# Designing a minibinder for an HD domain-containing protein from Pseudomonadota

Target: MSDTPVSDPVRQELLDIFVGRATRRYGLSDINQLQHALQAAALAETDGAPSATVLASLLHDVGHMIHGLGEDPAARGVDDVHEELGARWLAERFGPAVSEPVRLHVAAKRYLCTVESDYFGKLAPDSVRSLELQGGLMSPDEIAAFRANPFHAEAVRLRRYDEEAKDPRAQTPDFDHYLRHIPACRR

Starting binder: MPRYTAEEFREEFERIKREEVSASEFFEFLLEILRNLGDKGKKLADEFHKEFHKIMFERARRKRR

Structure prediction before any mutation:
């Protein structure tokens, strides 16, 4: 399993992005973007999630890292739509079980804030700031459309890991560990 | 279930704003508007949604000292 051929261009591409570039601070928290990615993946894997969900969790913020966006657009009042950019990038490399939960993970935040009584009050400050830029609470029509999406449950699952993955003291396996999930999810 | 007019829903929304009702309870209130008034209630529900949204974020900002 750890012997995935070095020649797989997706493996090296991900290492370059996440290990080579993802040292910027993640939002307002005391962790960087690589730590956040690893924690989300670790939560998914420990929870027994499918390989596609572990990869979606690991890679959900890739859109922040592949565009020349500058630091912290949300602090400047800018929605960078990273979930759409990231999902398109992932869809070229993986199947929809990876890309679609990523595309929907911001919508899943809006959904949970609307339908779960305590979810909004428990959001981290960076998540509240970005939520307002991203559209805030969902309308009844938006809720119906979200629930009709076949990947909505996986998007909600991913969003819960995303929100929890903010612990500066958490320890996780290295990035290479999670690349073992790639062969099951390649396009 | 009793019929409610748009004015009665407006009165209930004033209570919702005062009592810091959760987003999920507010969502059920929007569904009640649509159930009672159908398509005629959509503008009212949208109006309340926008206002509640503003109030919710204002409250969140105050709690983040």
């Amino acid at each position: 399993m750890s012997d995935t051929p070095v020649s797989d261009p997706v493996r090296q591409e991900l290492l370059d992005i996440f290990v080579g570039r993802a040292t910027r601070r993640y939002g307002l928290s005391d962790i960087n973007q690589l730590q956040h990615a690893l924690q989300a993946a670790a939560l998914a894997e420990t929870d027994g999630a499918p390989s596609a969900t572990v990869l979606a969790s690991l890679l959900h913020d890739v859109g922040h890292m592949i565009h020349g966006l500058g630091e912290d657009p949300a602090a400047r009042g800018v929605d960078d739509v990273h979930e759409e950019l990231g999902a398109r990038w992932l869809a070229e490399r993986f199947g929809p079980a990876v890309s679609e939960p990523v595309r929907l993970h911001v919508a899943a935040k809006r959904y949970l804030c609307t339908v779960e009584s305590d979810y909004f009050g428990k959001l981290a400050p960076d998540s509240v700031r970005s939520l307002e830029l991203q559209g805030g609470l969902m309308s009844p029509d938006e809720i119906a459309a979200f629930r009709a999406n076949p990947f909505h449950a996986e998007a909600v699952r991913l969003r819960r890991y995303d929100e929890e993955a903010k612990d500066p003291r958490a320890q996780t396996p290295d990035f290479d560990h999670y690349l073992r999930h790639i062969p099951a999810c390649r396009r | 279930m009793p019929r409610y007019t748009a004015e009665e829903f407006r009165e209930e929304f004033e209570r919702i704003k005062r009592e810091e009702v959760s987003a999920s309870e507010f969502f059920e209130f929007l569904l009640e508007i649509l159930r009672n008034l159908g398509d005629k209630g959509k503008k009212l529900a949208d109006e309340f949604h926008k206002e509640f949204h503003k109030i919710m974020f204002e409250r969140a900002r105050r709690k983040r000292r």

All structures and binding changes here come from computational predictions, not measurements.

## Mutant 1

Could L31->M/F52->N/R61->S weaken binding? Binder L31 rests on target P140, F52 lies against target L137, and R61 forms a salt bridge with target E132.

Prediction: Yes, it likely weakens it greatly. No reliable binding pose emerges. Losing an aromatic ring and a charge pair may both matter, but the swaps cannot be judged separately.

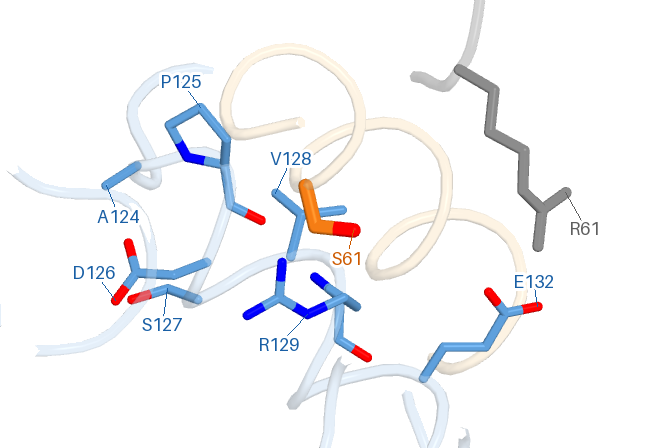
R61->S overlaid on the earlier pose near target V128, R129 and E132, with the old side chain gray, the new one orange and target residues blue. Dashes in these pictures mark polar contacts in a single prediction; a bond that most other predictions lack is treated as absent in the text.

## Mutant 2

Would F27->Y help or hurt? F27, in the binder's second helix, sits against target T114, V115, P140 and I143.

Prediction: Help. Tyrosine keeps the same partners, and the swap is carried forward. Its added hydroxyl may suit the edge of this mostly nonpolar patch, though no new contact explains the gain.

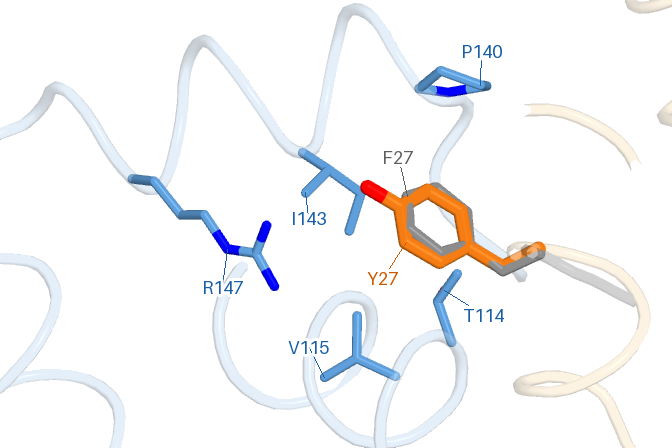
F27->Y with target T114, V115, P140, I143 and R147.

## Mutant 3

How does predicted affinity change with S22->I? Binder S22 lies in a loop and only grazes target S117.

Prediction: It falls sharply, and the model cannot place the binder with confidence. So light a contact does not explain this; perhaps the loop needs a small, polar residue to hold its shape.

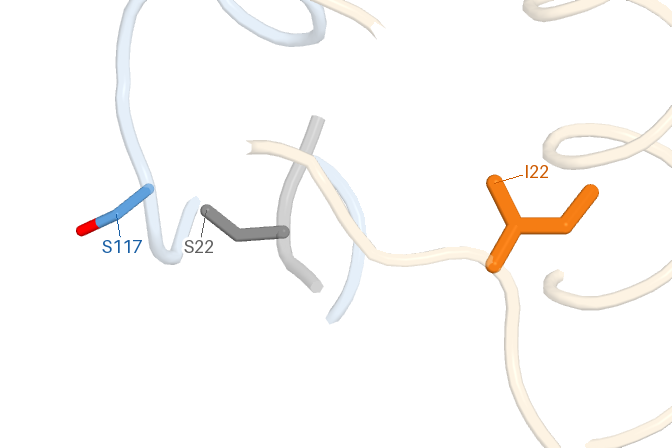
S22->I overlaid on the earlier pose beside target S117.

## Mutant 4

Could H49->W weaken the interaction? H49, in the binder's third helix, touches target L137 and hydrogen-bonds to its backbone.

Prediction: Yes, probably by a lot. Tryptophan contacts target L137, M138 and S139, and the hydrogen bond moves to the M138 backbone. The larger ring may fit this loop poorly despite its wider reach.

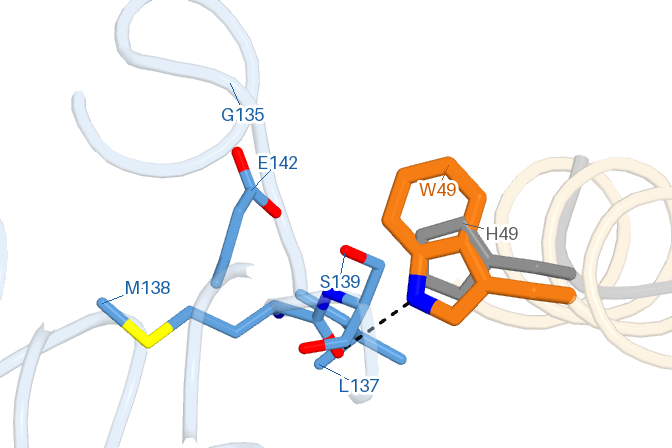
H49->W with target L137, M138 and S139.

## Mutant 5

Would A23->G/S24->P/A45->S help or hurt? Binder A23 touches target L137. S24 meets target V115 and S117 and shares a backbone hydrogen bond with T114. Binder A45 has no lasting contact.

Prediction: Help, and all three swaps join Y27 in the best design so far. P24 loses the hydrogen bond but lies along target T114 through S117. G23 brushes target C113, T114 and L137, and S45 brushes P140. Elsewhere, binder H53 shifts from target G136 to E132 and G135, H49 trades packing against L137 for S139, and Y27 leaves V115. Proline may steady the start of the second helix, but no swap can be credited alone.

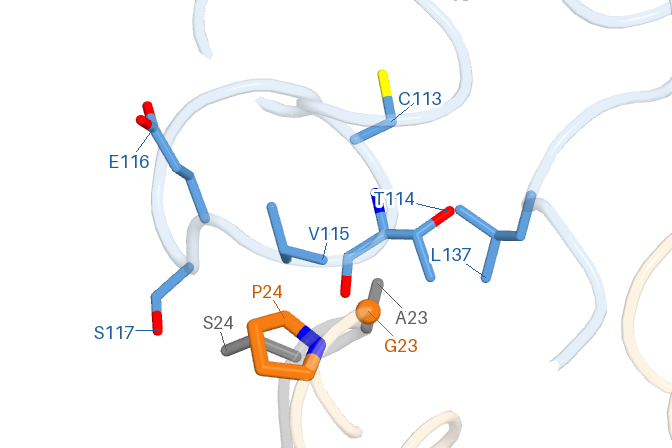
S24->P and A23->G with target C113 through S117 and L137.

## Mutant 6

What happens to predicted affinity with A60->E? Binder A60, in the third helix, makes only glancing contact with target F120 and V128.

Prediction: It holds steady, and the swap is not kept. Glutamate reaches both residues more fully, but the added packing may be offset by placing a charge beside nonpolar groups.

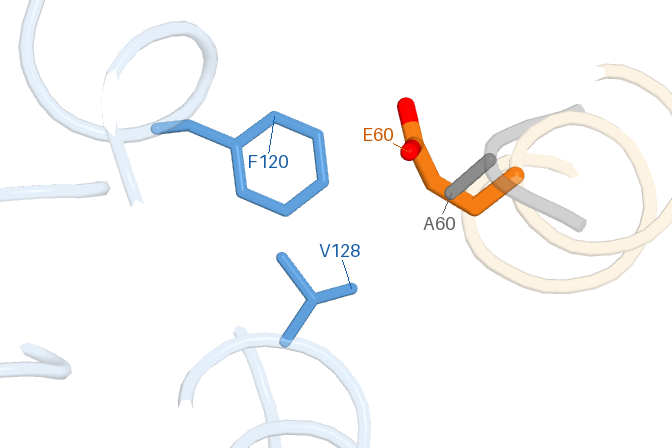
A60->E with target F120 and V128.

## Mutant 7

Could P24->E weaken binding? Binder P24 lies along target T114, V115, E116 and S117.

Prediction: Yes, a large loss is expected. Glutamate restores the backbone hydrogen bond to target T114 but packs only against V115, and binder H53 slips back to target G136. Proline's rigid fit seems worth more than that bond, and a negative charge near target E116 may add to the cost.

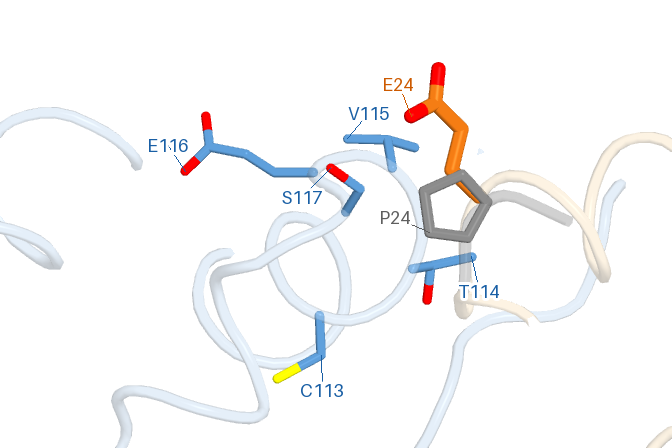
P24->E with target C113 through S117.

## Mutant 8

Would Y27->R/L31->E/M56->R help or hurt? Binder Y27 meets target T114, P140 and I143, L31 meets P140, and M56 meets F120 and L137.

Prediction: Hurt, badly. The model finds no convincing pose. All three swaps put charges against largely nonpolar surface, where shedding water is probably costly, though their separate shares are unknown.

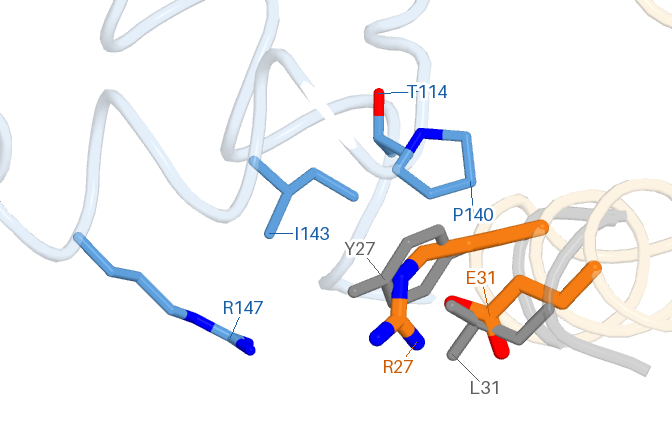
Y27->R and L31->E with target T114, P140, I143 and R147.

## Mutant 9

How does predicted affinity respond to Y27->A? The binder's tyrosine spans target T114, P140 and I143.

Prediction: It drops steeply. Alanine loses target P140 and scarcely reaches T114 and I143, while binder H53 moves toward target G136 and L137. Phenylalanine and tyrosine both cover this patch, which suggests it needs a large ring.

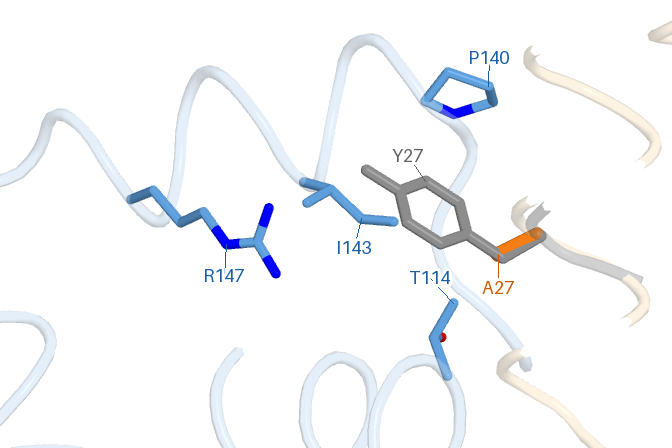
Y27->A with target T114, P140, I143 and R147.

## Mutant 10

Could A60->E/R61->P/R64->N weaken the interaction? Binder A60 grazes target F120 and V128, R61 pairs with E132, and R64 leans on V128.

Prediction: Yes, it likely weakens it severely. None of the new residues holds a contact, and binder F57 loses target V128. Since A60->E alone is neutral, suspicion falls on the others, especially a proline that removes the salt bridge and may disrupt the helix.

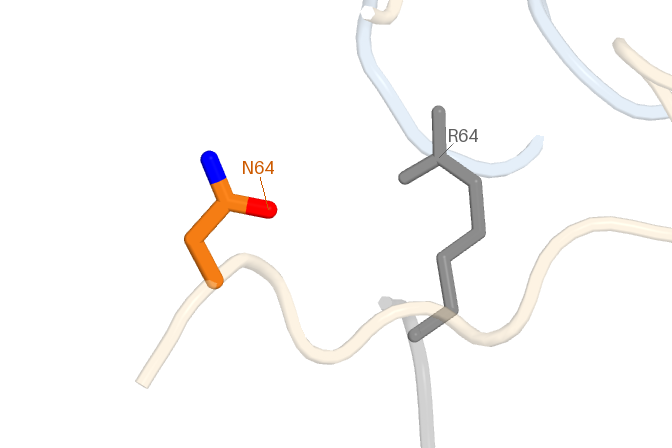
R64->N with the old binder overlaid on the new pose and no target residue close enough to draw.

## Mutant 11

Would F57->L help or hurt? F57, in the binder's third helix, nestles among target F120, V128, L131, E132 and G136.

Prediction: Hurt, considerably. Leucine keeps only target E132, and the salt bridge from binder R61 disappears. Although still hydrophobic, leucine seems too small to fill this site and hold the neighboring helix turn in place.

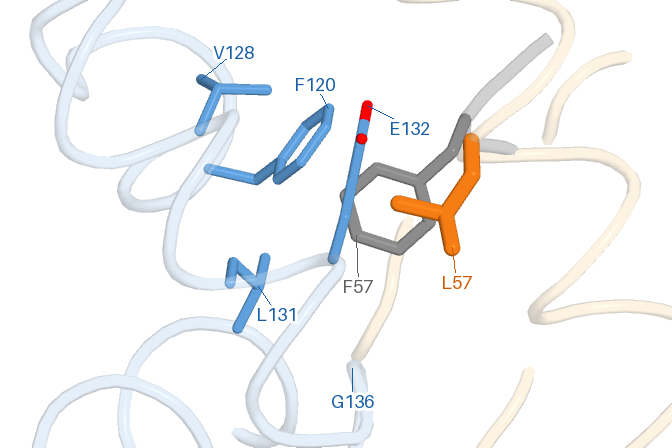
F57->L with target F120, V128, L131, E132 and G136.

## Mutant 12

How does predicted affinity change with G23->I/L31->W/M56->W? Binder G23 skims target C113, T114 and L137, L31 touches P140, and M56 touches F120 and L137.

Prediction: It falls a long way, leaving no dependable pose. Every swap adds bulk, so crowding is plausible, but it cannot be traced to one position.

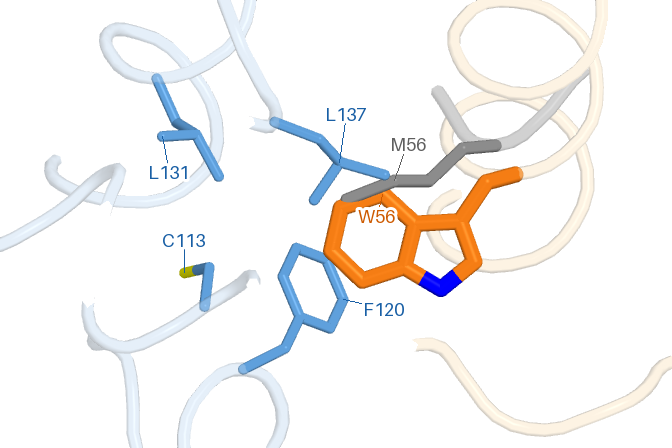
M56->W with target C113, F120, L131 and L137.

## Mutant 13

Could H49->W weaken the best design so far, which now carries G23, P24 and S45? Here binder H49 hydrogen-bonds to the target's L137 backbone and touches S139.

Prediction: Yes, probably greatly. This time the model cannot settle on a pose. A loss in both settings suggests that this spot suits histidine's compact, polar ring better.

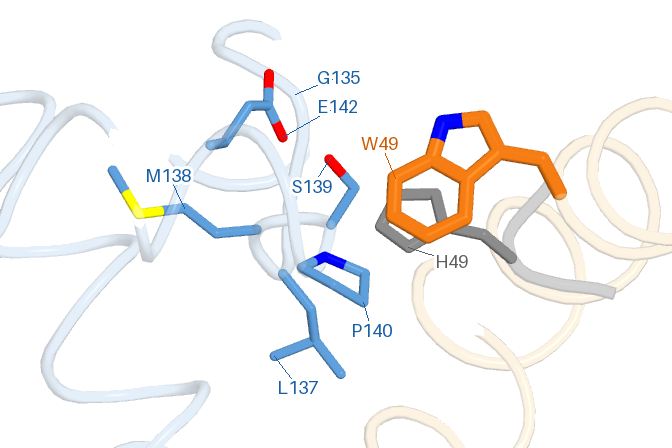
H49->W overlaid on the earlier pose near target L137 through P140.

## Mutant 14

Would L30->K/S45->D/R64->P help or hurt? Binder L30 rests on target P140, S45 just reaches it, and R64 touches target V128.

Prediction: Hurt, substantially. K30 only brushes target P140, D45 and P64 make no lasting contact, and binder H49 and H53 rearrange along the target's loop. Thinner nonpolar cover on P140 may contribute, but the swaps are not separated.

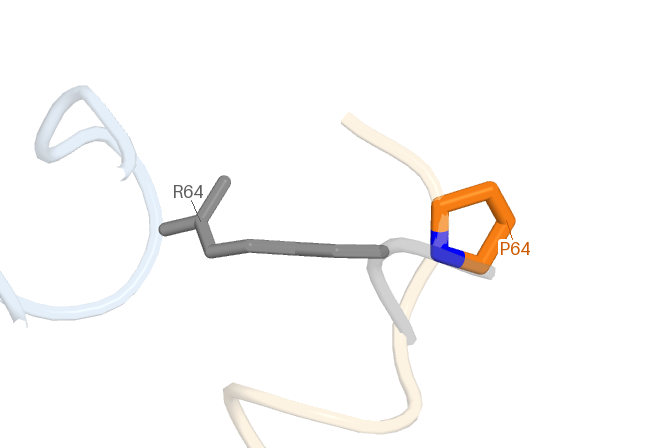
R64->P with the old binder overlaid on the new pose and no target residue near enough to show.

## Mutant 15

What does R61->K do to predicted affinity? Binder R61 forms the salt bridge with target E132.

Prediction: It stays about level, so arginine remains. Lysine makes the same bridge, suggesting that the positive charge matters more than which side chain supplies it.

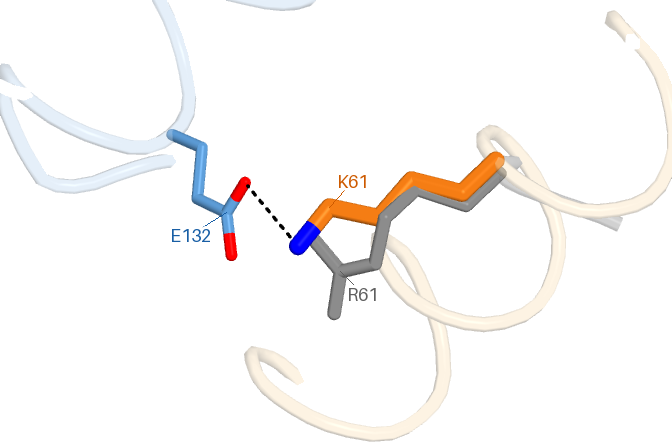
R61->K with target E132.

## Mutant 16

Could R64->K weaken binding? R64, near the binder's C-terminus, lies against target V128.

Prediction: Unlikely; it should stay similar, and the swap is not kept. Lysine gives up that contact and sits near the like charge of target R129. The helix end may be flexible enough to absorb both changes.

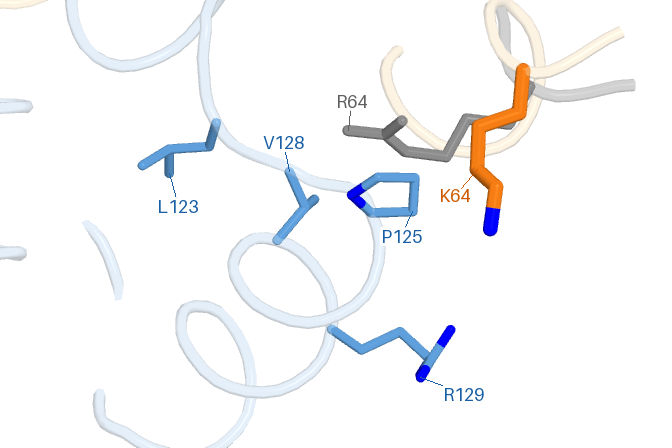
R64->K with target L123, P125, V128 and R129.

## What this target wants

The best design overall is mutant 5, carrying A23->G/S24->P/F27->Y/A45->S. It has a confidently modelled interface and is predicted to bind far better than the start.

Final binder: MPRYTAEEFREEFERIKREEVSGPEFYEFLLEILRNLGDKGKKLSDEFHKEFHKIMFERARRKRR

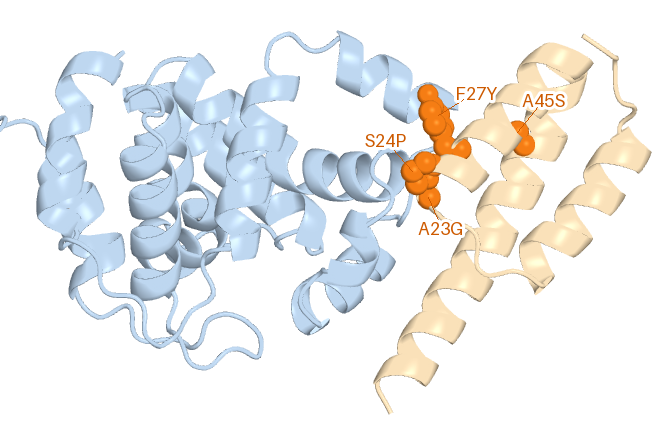
The final complex, with the target pale blue, the binder pale orange and side chains that differ from the start as orange spheres.

The predictions favor two aromatic anchors on the binder: tyrosine at 27, against target T114, P140 and I143, and phenylalanine at 57, among target F120, V128, L131 and their neighbors. They also favor proline at binder position 24 along target T114 through S117, histidine at 49 bonding to the target's L137 backbone, and arginine or lysine at 61 opposite target E132.

Around these, binder L30, L31 and L34 cover target P140, F52 and M56 cover L137, and H53 meets E132 and G135. Keeping them looks prudent, though none is tested alone. Binder positions 60 and 64 tolerate glutamate and lysine, respectively, without predicted gain.

The predictions argue against shrinking either anchor, and against isoleucine at binder position 22, glutamate at 24 or tryptophan at 49. Combined swaps also caution against adding charge or bulk over the nonpolar patches, or proline late in the binder's third helix.